The binder covers a patch of helices and loops on a HEAT repeat domain-containing protein from the Bacteroidota/Chlorobiota group, a surface where greasy side chains mingle with polar ones. Every structure and every verdict on binding here comes from computation, with no experiment behind it.

Target sequence: MKRSTGYTRAIVLMLMLGMASTVQAQDRPYEDKDDAWWGRLEMQFASALESPIPQVKVQTMRHIIFFAVNYPDKVDMGLSVPTLLDIYDYAAREDLRVLALAAIDAVGDEYAMQHLTARVERETSARVHRLTMAVLAGYYGARDTG

Starting binder, 78 residues: MRRRRYTREELIEALEIFLFWLENGFIDDGMFESFKRNILELLRDGGAPPEYIERIMAAEDPEEIKEVLREYLEELEE

In silico complex, binder last:
């Protein structure tokens, strides 16, 4: 329940300043990119996510969340889903597992949610279990309207 | 026995990925400091010369970071 904080006076002030400087500043960085650009981005996300370097994985998952949240009709994160699930299932670091879960939540892929449903009953980390249940409740609760 | 955890090729690939994010202008004000911290951690783990690390620590905007990463990448590729 943090909706009101996301729309504070600071955001309004930035928009007003952006309008005052709009003649020289751009505002929507990716709205006008063509399909080929989005396709290359999607492939780069999938490739970068497989990096053995944790800092690359972390940054890539953060960017996946950003694009899934802000450009849901432009980007298709399907290529990244298998690797996100692999990180969720097997990463040694719990913080990576939790970040992958957040990315899965942001992507909202049905196959991934089915995987989480099947997997959660054997999850031994109480934190990961609790967060996974919250993700599933949000996803399937929104669908339960038949 | 702690070595660098990355091969030269892995480090080059990581730098190219970070440059991709910088070149596309993907900068959230709230993410700049964490982005910078991730880059510093990568450079330290990769054994970057201290002058590159100091320049990244001093950077106040993405263009400064981009310049440093391009120079370091060029050095790595020779």
């Amino acid at each position: 329940m943090k909706r009101s904080t996301g729309y504070t006076r600071a955001i309004v002030l930035m928009l007003m300043l952006g309008m005052a400087s709009t003649v020289q500043a751009q505002d929507r960085p990716y709205e006008d990119k063509d399909d080929a650009w989005w396709g290359r981005l999607e492939m780069q996300f999938a490739s970068a996510l497989e990096s053995p370097i944790p800092q690359v994985k972390v940054q890539t998952m953060r960017h996946i969340i950003f694009f899934a949240v802000n450009y849901p009709d432009k980007v298709d994160m399907g290529l990244s889903v298998p690797t996100l699930l692999d990180i969720y299932d097997y990463a040694a670091r719990e913080d990576l597992r939790v970040l992958a879960l957040a990315a899965i939540d942001a992507v909202g892929d049905e196959y991934a949610m089915q995987h989480l449903t099947a997997r959660v009953e054997r999850e031994t980390s109480a934190r990961v279990h609790r967060l996974t249940m919250a993700v599933l409740a949000g996803y399937y609760g929104a669908r339960d309207t038949g | 026995m702690r070595r660098r955890r990355y091969t030269r090729e892995e480090l080059i690939e990581a730098l190219e990925i970070f440059l991709f994010w910088l070149e596309n202008g993907f900068i959230d004000d709230g993410m700049f400091e964490s982005f910078k911290r991730n880059i510093l951690e990568l450079l330290r783990d990769g054994g970057a010369p201290p002058e590159y690390i100091e320049r990244i620590m001093a950077a106040e905007d993405p263009e400064e970071i981009k310049e440093v990463l391009r120079e370091y990448l060029e050095e790595l590729e020779e």

The binder meets this patch mainly with its first two helices and the loop between them. Each trial mutates the reference, meaning the best design so far, and is judged against it.

## Trial 1: F18G

F18G, in the binder's first helix, gives a poorer predicted binder. The phenylalanine lies against the target's Q55, V56 and Q59, and with glycine in its place the model cannot position the binder reliably. Glycine removes the ring and tends to loosen a helix, so either effect could be responsible.

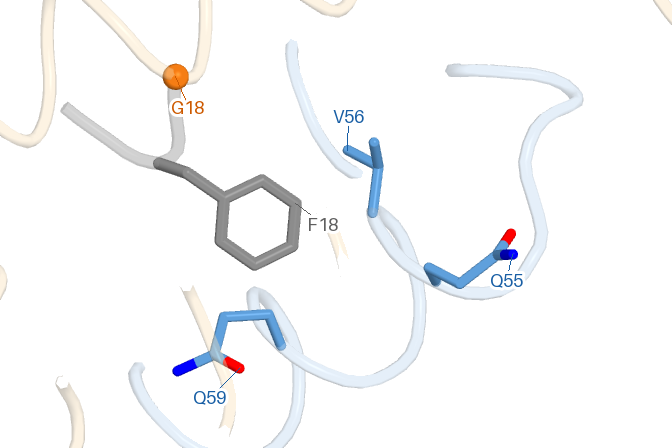
F18G beside the target's Q55, V56 and Q59, with the old side chain in gray, the new one in orange and target residues in blue. Here and below, any dashes link polar atoms that lie close in one sampled model; the discussion ignores those that don't recur across predictions.

## Trial 2: L42E

With L42E in the second helix, the modelled interaction gets weaker. Leucine rests on the target's I53, pairing two hydrocarbon side chains, while the glutamate variant has no dependable placement. A charge probably sits badly next to that greasy loop residue.

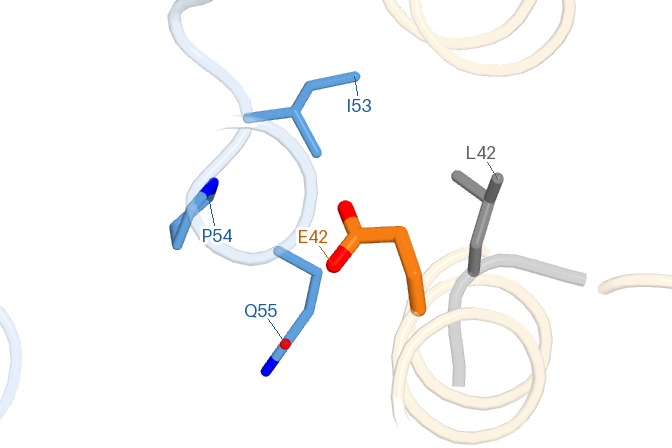
L42E with the target's I53, P54 and Q55.

## Trial 3: E10F, F18Q and F26Y

Combining E10F and F18Q in the first helix with F26Y in the loop makes the design far less likely to bind, by the model. In the reference, E10 meets the target's P52, F18 covers Q55, V56 and Q59, and F26 touches Y30, H63 and F67. The variant's arrangement is uncertain. Losing the ring at 18 is a suspect after trial 1, but the three effects cannot be separated.

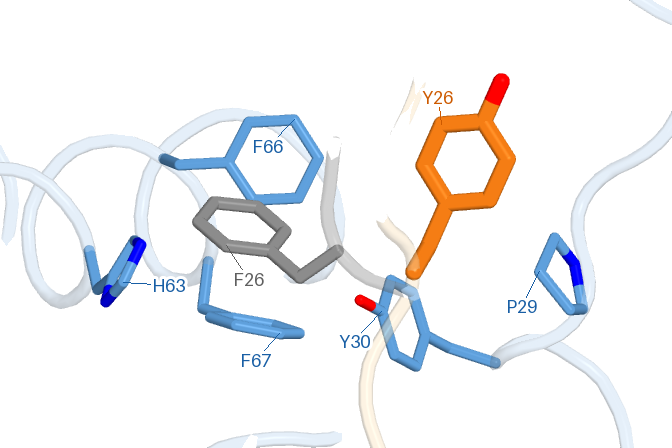
F26Y among the target's P29, Y30, H63, F66 and F67.

## Trial 4: A14I and W21L

A14I and W21L, both in the first helix, yield a much poorer predicted binder. The small A14 only grazes the target's I53 and V56, whereas W21 spreads across F45, Q59 and H63. No convincing complex emerges after the swap. Crowding at 14, lost coverage at 21, or both could explain it.

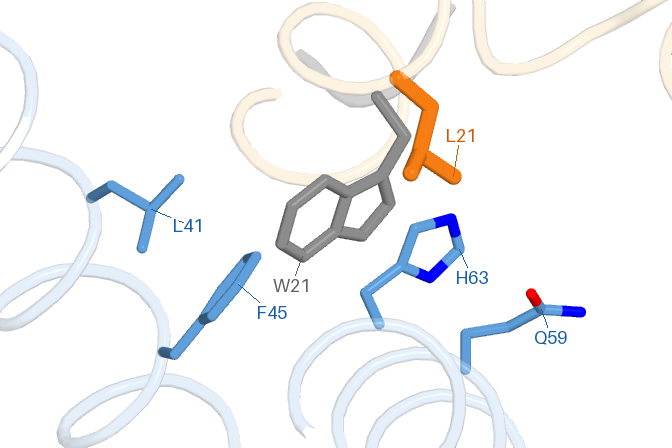
W21L with the target's L41, F45, Q59 and H63.

## Trial 5: I17V

Shortening a first-helix side chain with I17V leaves the modelled interaction about the same. Isoleucine sits against the target's A48 and V56, and valine just brushes those residues and Q44. A snug fit here seems to matter little, and the reference keeps isoleucine.

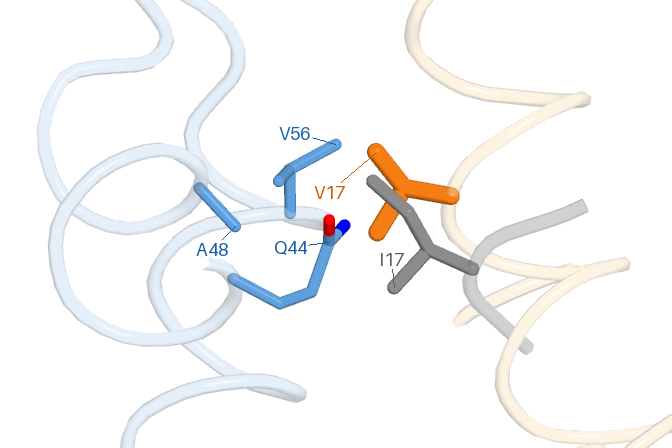
I17V near the target's Q44, A48 and V56.

## Trial 6: A14K

After A14K, the design is far less likely to bind, by the model. Alanine makes only light contact with the target's I53 and V56, yet lysine leaves the binder without a reliable position. There is probably no room for a long, charged side chain in this nonpolar spot, and a shortage of space would also fit trial 4.

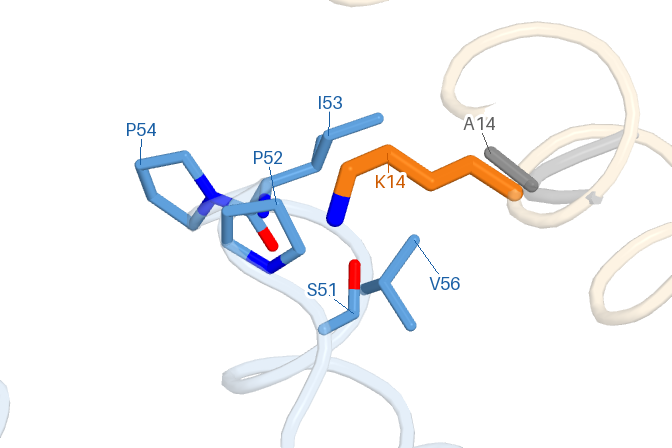
A14K, laid onto the earlier design's pose, with the target's S51, P52, I53, P54 and V56.

## Trial 7: D28P

With D28P in the binder's loop, the modelled interaction gets much stronger. Aspartate has no lasting contact with the target, but proline nestles against its aromatic Y30, F66 and F67. Proline's nonpolar ring suits aromatic faces, and its restricted backbone may steady the loop.

Nearby, the binder's F26 trades packing against the target's Y30 for R40, W21 reaches the target's Q44, and N24 gains a backbone hydrogen bond with the target's W37. This design becomes the reference.

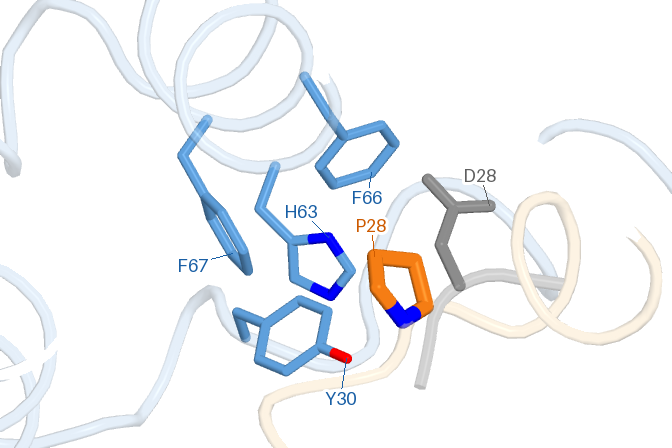
D28P with the target's Y30, H63, F66 and F67, the old binder laid onto the new pose.

## Trial 8: I17L

I17L makes a poorer predicted binder. Where isoleucine meets the target's A48 and V56, leucine only skims Q44 and V56. The binder's F18 picks up the target's Q55, but W21 loses the target's Q44, F45 and T60. Since valine is tolerated, shape may be the issue: isoleucine and valine branch next to the backbone, while leucine branches farther out and may disturb the seating of the helix.

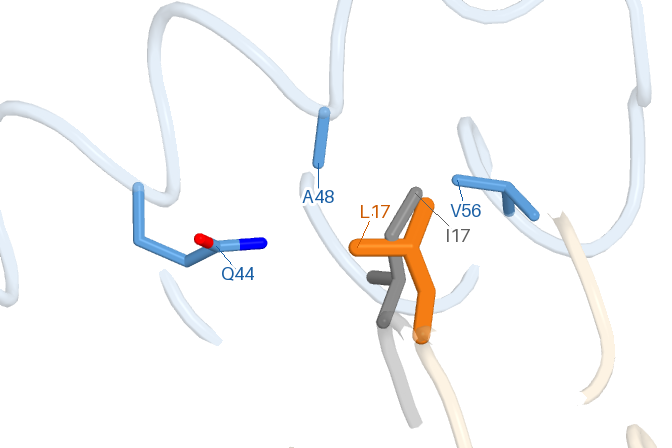
I17L beside the target's Q44, A48 and V56.

## Trial 9: W21H and F26S

Pairing W21H with F26S leaves the design far less likely to bind, by the model. W21 now spans the target's Q44, F45, Q59, T60 and H63, while F26 lies among W37, R40, L41, Q44 and F45 and has a backbone hydrogen bond with H63. With smaller, more polar replacements, the complex no longer takes a clear shape. Shrinking both rings probably gives up too much buried surface, though each one's share is unknown.

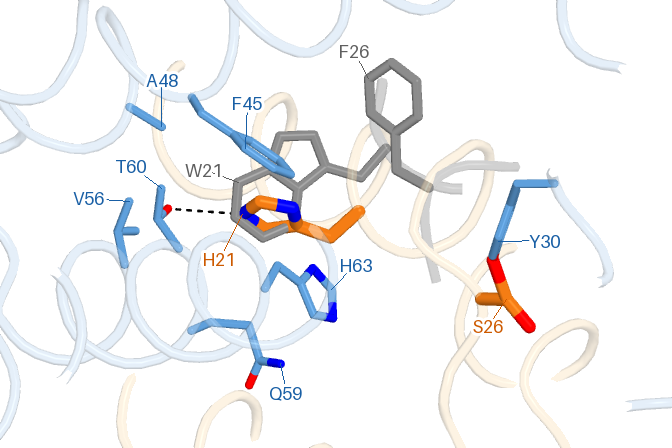
W21H and F26S with the target's Y30, F45, A48, V56, Q59, T60 and H63.

## Trial 10: E41V

E41V, in the second helix, is about as good a predicted binder as the reference. Glutamate and valine both lean on the target's Q55, although the binder's Y6 loses touch with the target's P54. The charge appears dispensable here, and the mutation is not kept.

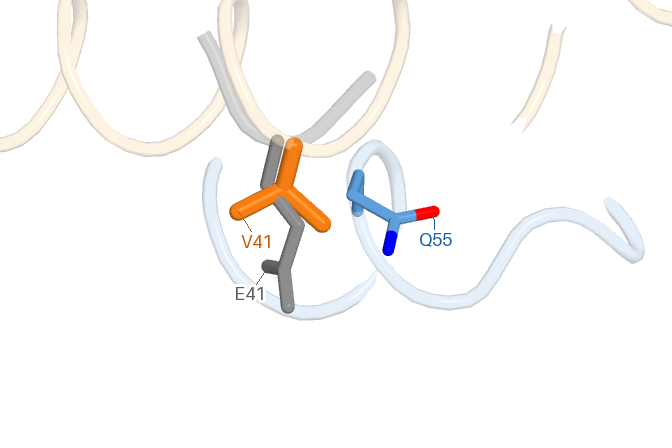
E41V next to the target's Q55.

## Trial 11: F26N

Under F26N, the modelled interaction gets weaker. Phenylalanine fills the space by the target's W37, R40, L41, Q44 and F45, while asparagine merely grazes Y30. The binder's P28 also loses the target's F67, and N38 loses its hydrogen bond to the target's Q55 backbone. This single change suggests that a small polar group cannot replace the ring in such a greasy recess.

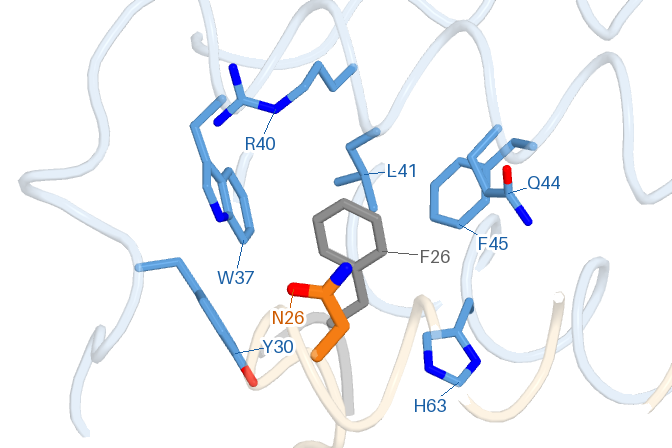
F26N among the target's Y30, W37, R40, L41, Q44, F45 and H63.

## Trial 12: E10Q and G30P

E10Q in the first helix and G30P in the second produce a much better predicted binder. Glutamine touches the target's I53, as glutamate does in the reference. Glycine has no regular partner, and proline only brushes the target's S21 and Q24. The binder's N38 gains packing against the target's Q59, while I27 loses a backbone hydrogen bond with the target's Y30.

These contacts hardly explain so large a gain. Removing a charge beside the target's I53 could help, as could stiffening the start of the second helix. Both mutations pass into the reference.

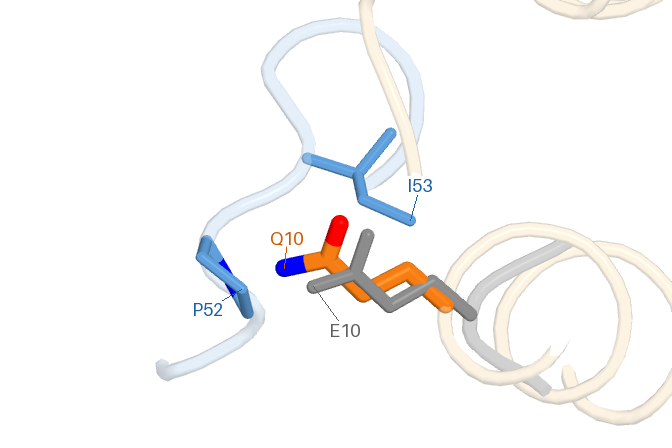
E10Q with the target's P52 and I53.

## Trial 13: N38W and D45P

When N38W and D45P enter the second helix, the modelled interaction gets much weaker. N38 hydrogen bonds to the target's Q59 and the backbone of Q55; tryptophan still touches both but makes neither bond. Proline gives up the bond from D45 to the target's Q55, and the binder's F35 loses the target's Q59. Lost polar pairing, added bulk or a proline-distorted helix could each contribute.

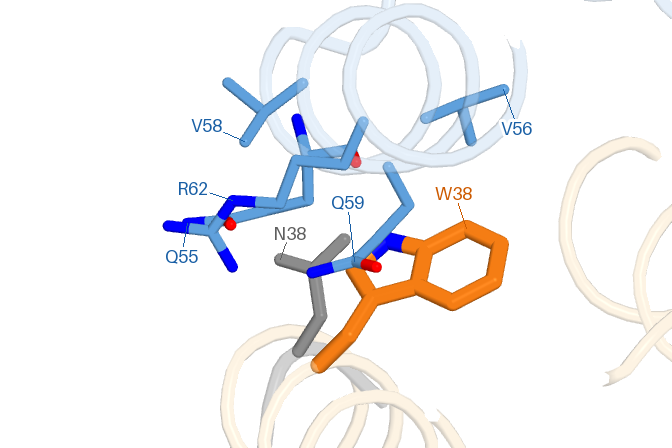
N38W with the target's Q55, V56, V58, Q59 and R62.

## Trial 14: N38T

N38T makes the design more likely to bind, by the model. Threonine gives up the bond to the target's Q55 backbone but still lies against Q55 and Q59 and keeps the hydrogen bond to Q59. The binder's S34 now bonds to that same glutamine. A compact side chain offering both a hydroxyl and a methyl seems well suited to this spot, and T38 joins the reference.

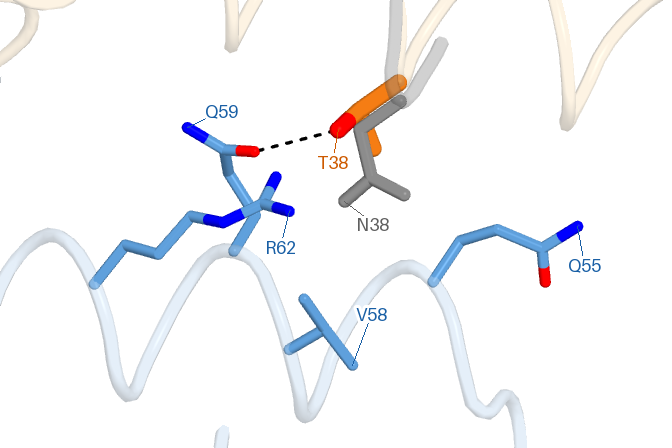
N38T beside the target's Q55, V58, Q59 and R62.

## Trial 15: W21Y and P28L

The combination of W21Y and P28L is a poorer predicted binder. Tyrosine keeps most of tryptophan's partners and hydrogen bonds to the target's T60, but lets go of Q44. Leucine touches the target's F66 without proline's reach to Y30 and F67. The binder's N24 also loses its bonds with the target's W37 and R40. This looks like a partial reversal of trial 7, although the tyrosine may share the blame.

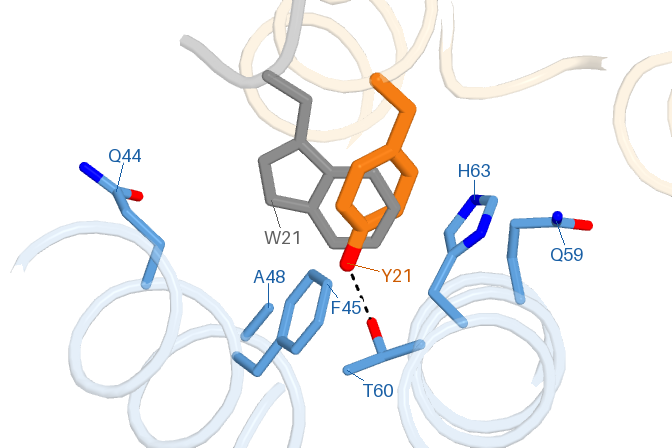
W21Y with the target's Q44, F45, A48, Q59, T60 and H63.

## Trial 16: Y6L, M31L and D45L

Three leucines, Y6L in the loop before the first helix and M31L and D45L in the second helix, give a better predicted binder. L6 touches the target's I53 more lightly than tyrosine does. L31 keeps methionine's contacts with the target's H63 and F66 but drops R62, and L45 only grazes the target's Q55, where aspartate makes a hydrogen bond.

Meanwhile the binder's S34 takes up the target's R62, and E41 bonds to the target's Q55. The mutated sites lose contact overall, so the gain has no obvious source, though leucine's liking for helices may help. All three are carried forward.

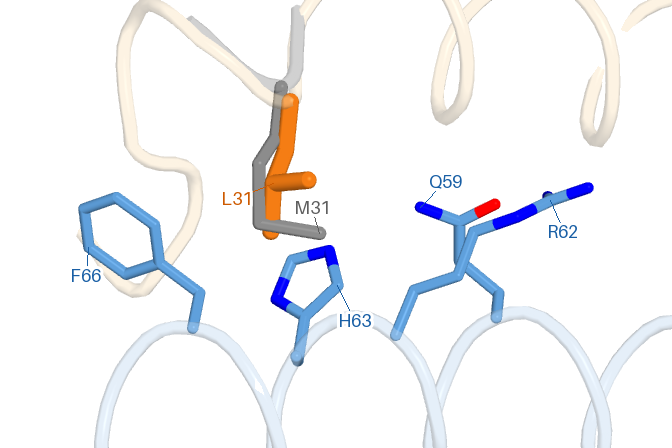
M31L with the target's Q59, R62, H63 and F66.

## Trial 17: E13Q and W21Q

With E13Q and W21Q in the first helix, the modelled interaction is essentially unchanged. E13 brushes the target's S51 and P52, and its replacement has no consistent partner. The binder's Q21 keeps contact with the target's Q44 and F45, gives up Q59 and T60, and hydrogen bonds to Q44 and H63. Those bonds may compensate for the missing ring, so tryptophan is not the only workable choice in this setting. The reference stays as it is.

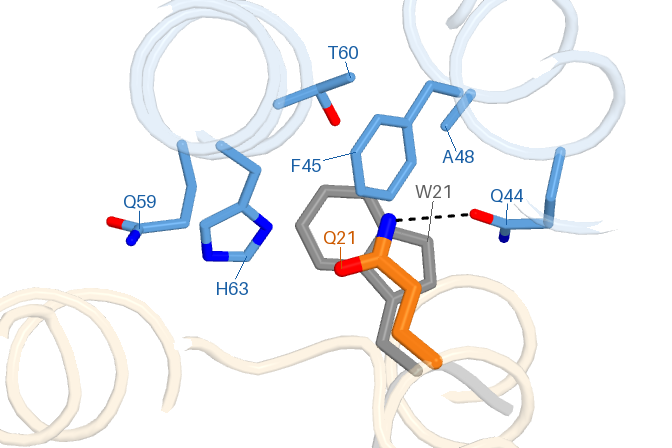
W21Q among the target's Q44, F45, A48, Q59, T60 and H63.

## Trial 18: A14K, I27V and L31A

Together, A14K, I27V and L31A make the design far less likely to bind, by the model. In the reference, A14 lies close to the target's I53 and V56, the loop residue I27 again has a backbone hydrogen bond with Y30, and L31 rests on H63 and F66. The variant cannot be placed with any certainty. A14K is damaging alone in trial 6 and may be enough here, which leaves the other two unjudged.

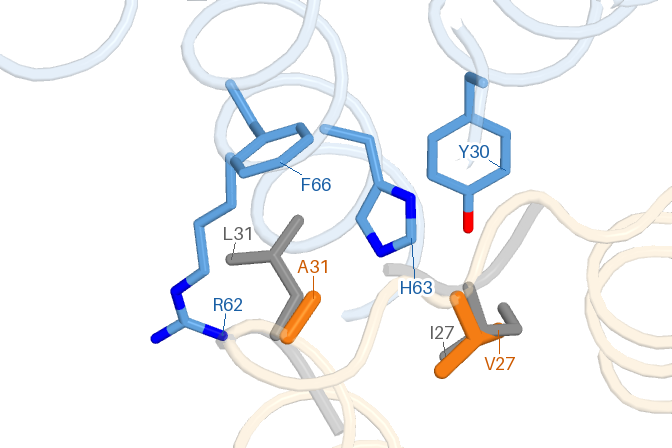
L31A and I27V, laid onto the earlier design's pose, with the target's Y30, R62, H63 and F66.

## The overall design

The best design comes from trial 16 and carries Y6L, E10Q, D28P, G30P, M31L, N38T and D45L. It is a far better predicted binder than the start, and its interface is modelled with confidence.

Final sequence: MRRRRLTREQLIEALEIFLFWLENGFIPDPLFESFKRTILELLRLGGAPPEYIERIMAAEDPEEIKEVLREYLEELEE

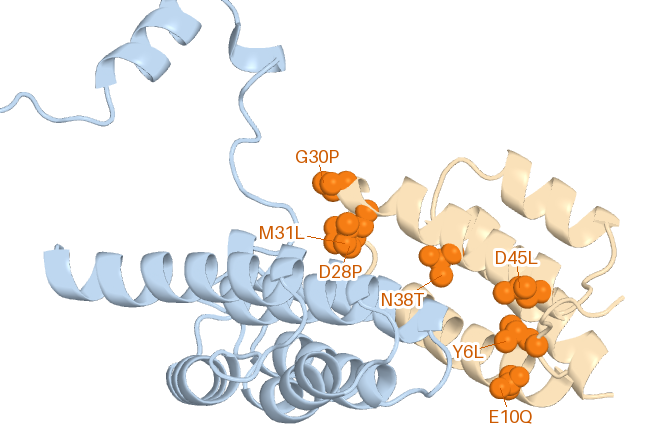
The whole final complex, with the target in pale blue, the binder in pale orange and side chains that differ from the start as orange spheres.

## What this target wants

The predictions favor nonpolar rings in the binder's loop: phenylalanine at 26 for the recess around the target's W37, L41 and F45, and proline at 28 against the target's Y30, F66 and F67. In the final design, the binder's P30 and L31 add to the cover over the target's F66, though neither is tested alone.

In the first helix, the model favors phenylalanine at 18 over the target's V56 and Q59, a small residue at 14, and isoleucine or valine at 17. Position 21 is served by tryptophan's broad contact or, apparently, by glutamine's hydrogen bonds to the target's Q44 and H63. In the second helix, it favors a compact hydrogen-bonding threonine at 38, working with S34 on the target's Q59, and leucine at 42. Position 41 accepts either glutamate or valine.

The predictions argue against lysine at 14, leucine at 17, glycine at 18, asparagine at 26 and glutamate at 42. Tryptophan at 38 combined with proline at 45 also fares badly. Broadly, the modelled preference is for rings against the target's aromatic residues, modest polar groups beside its glutamines, and no added charge next to its I53 and V56.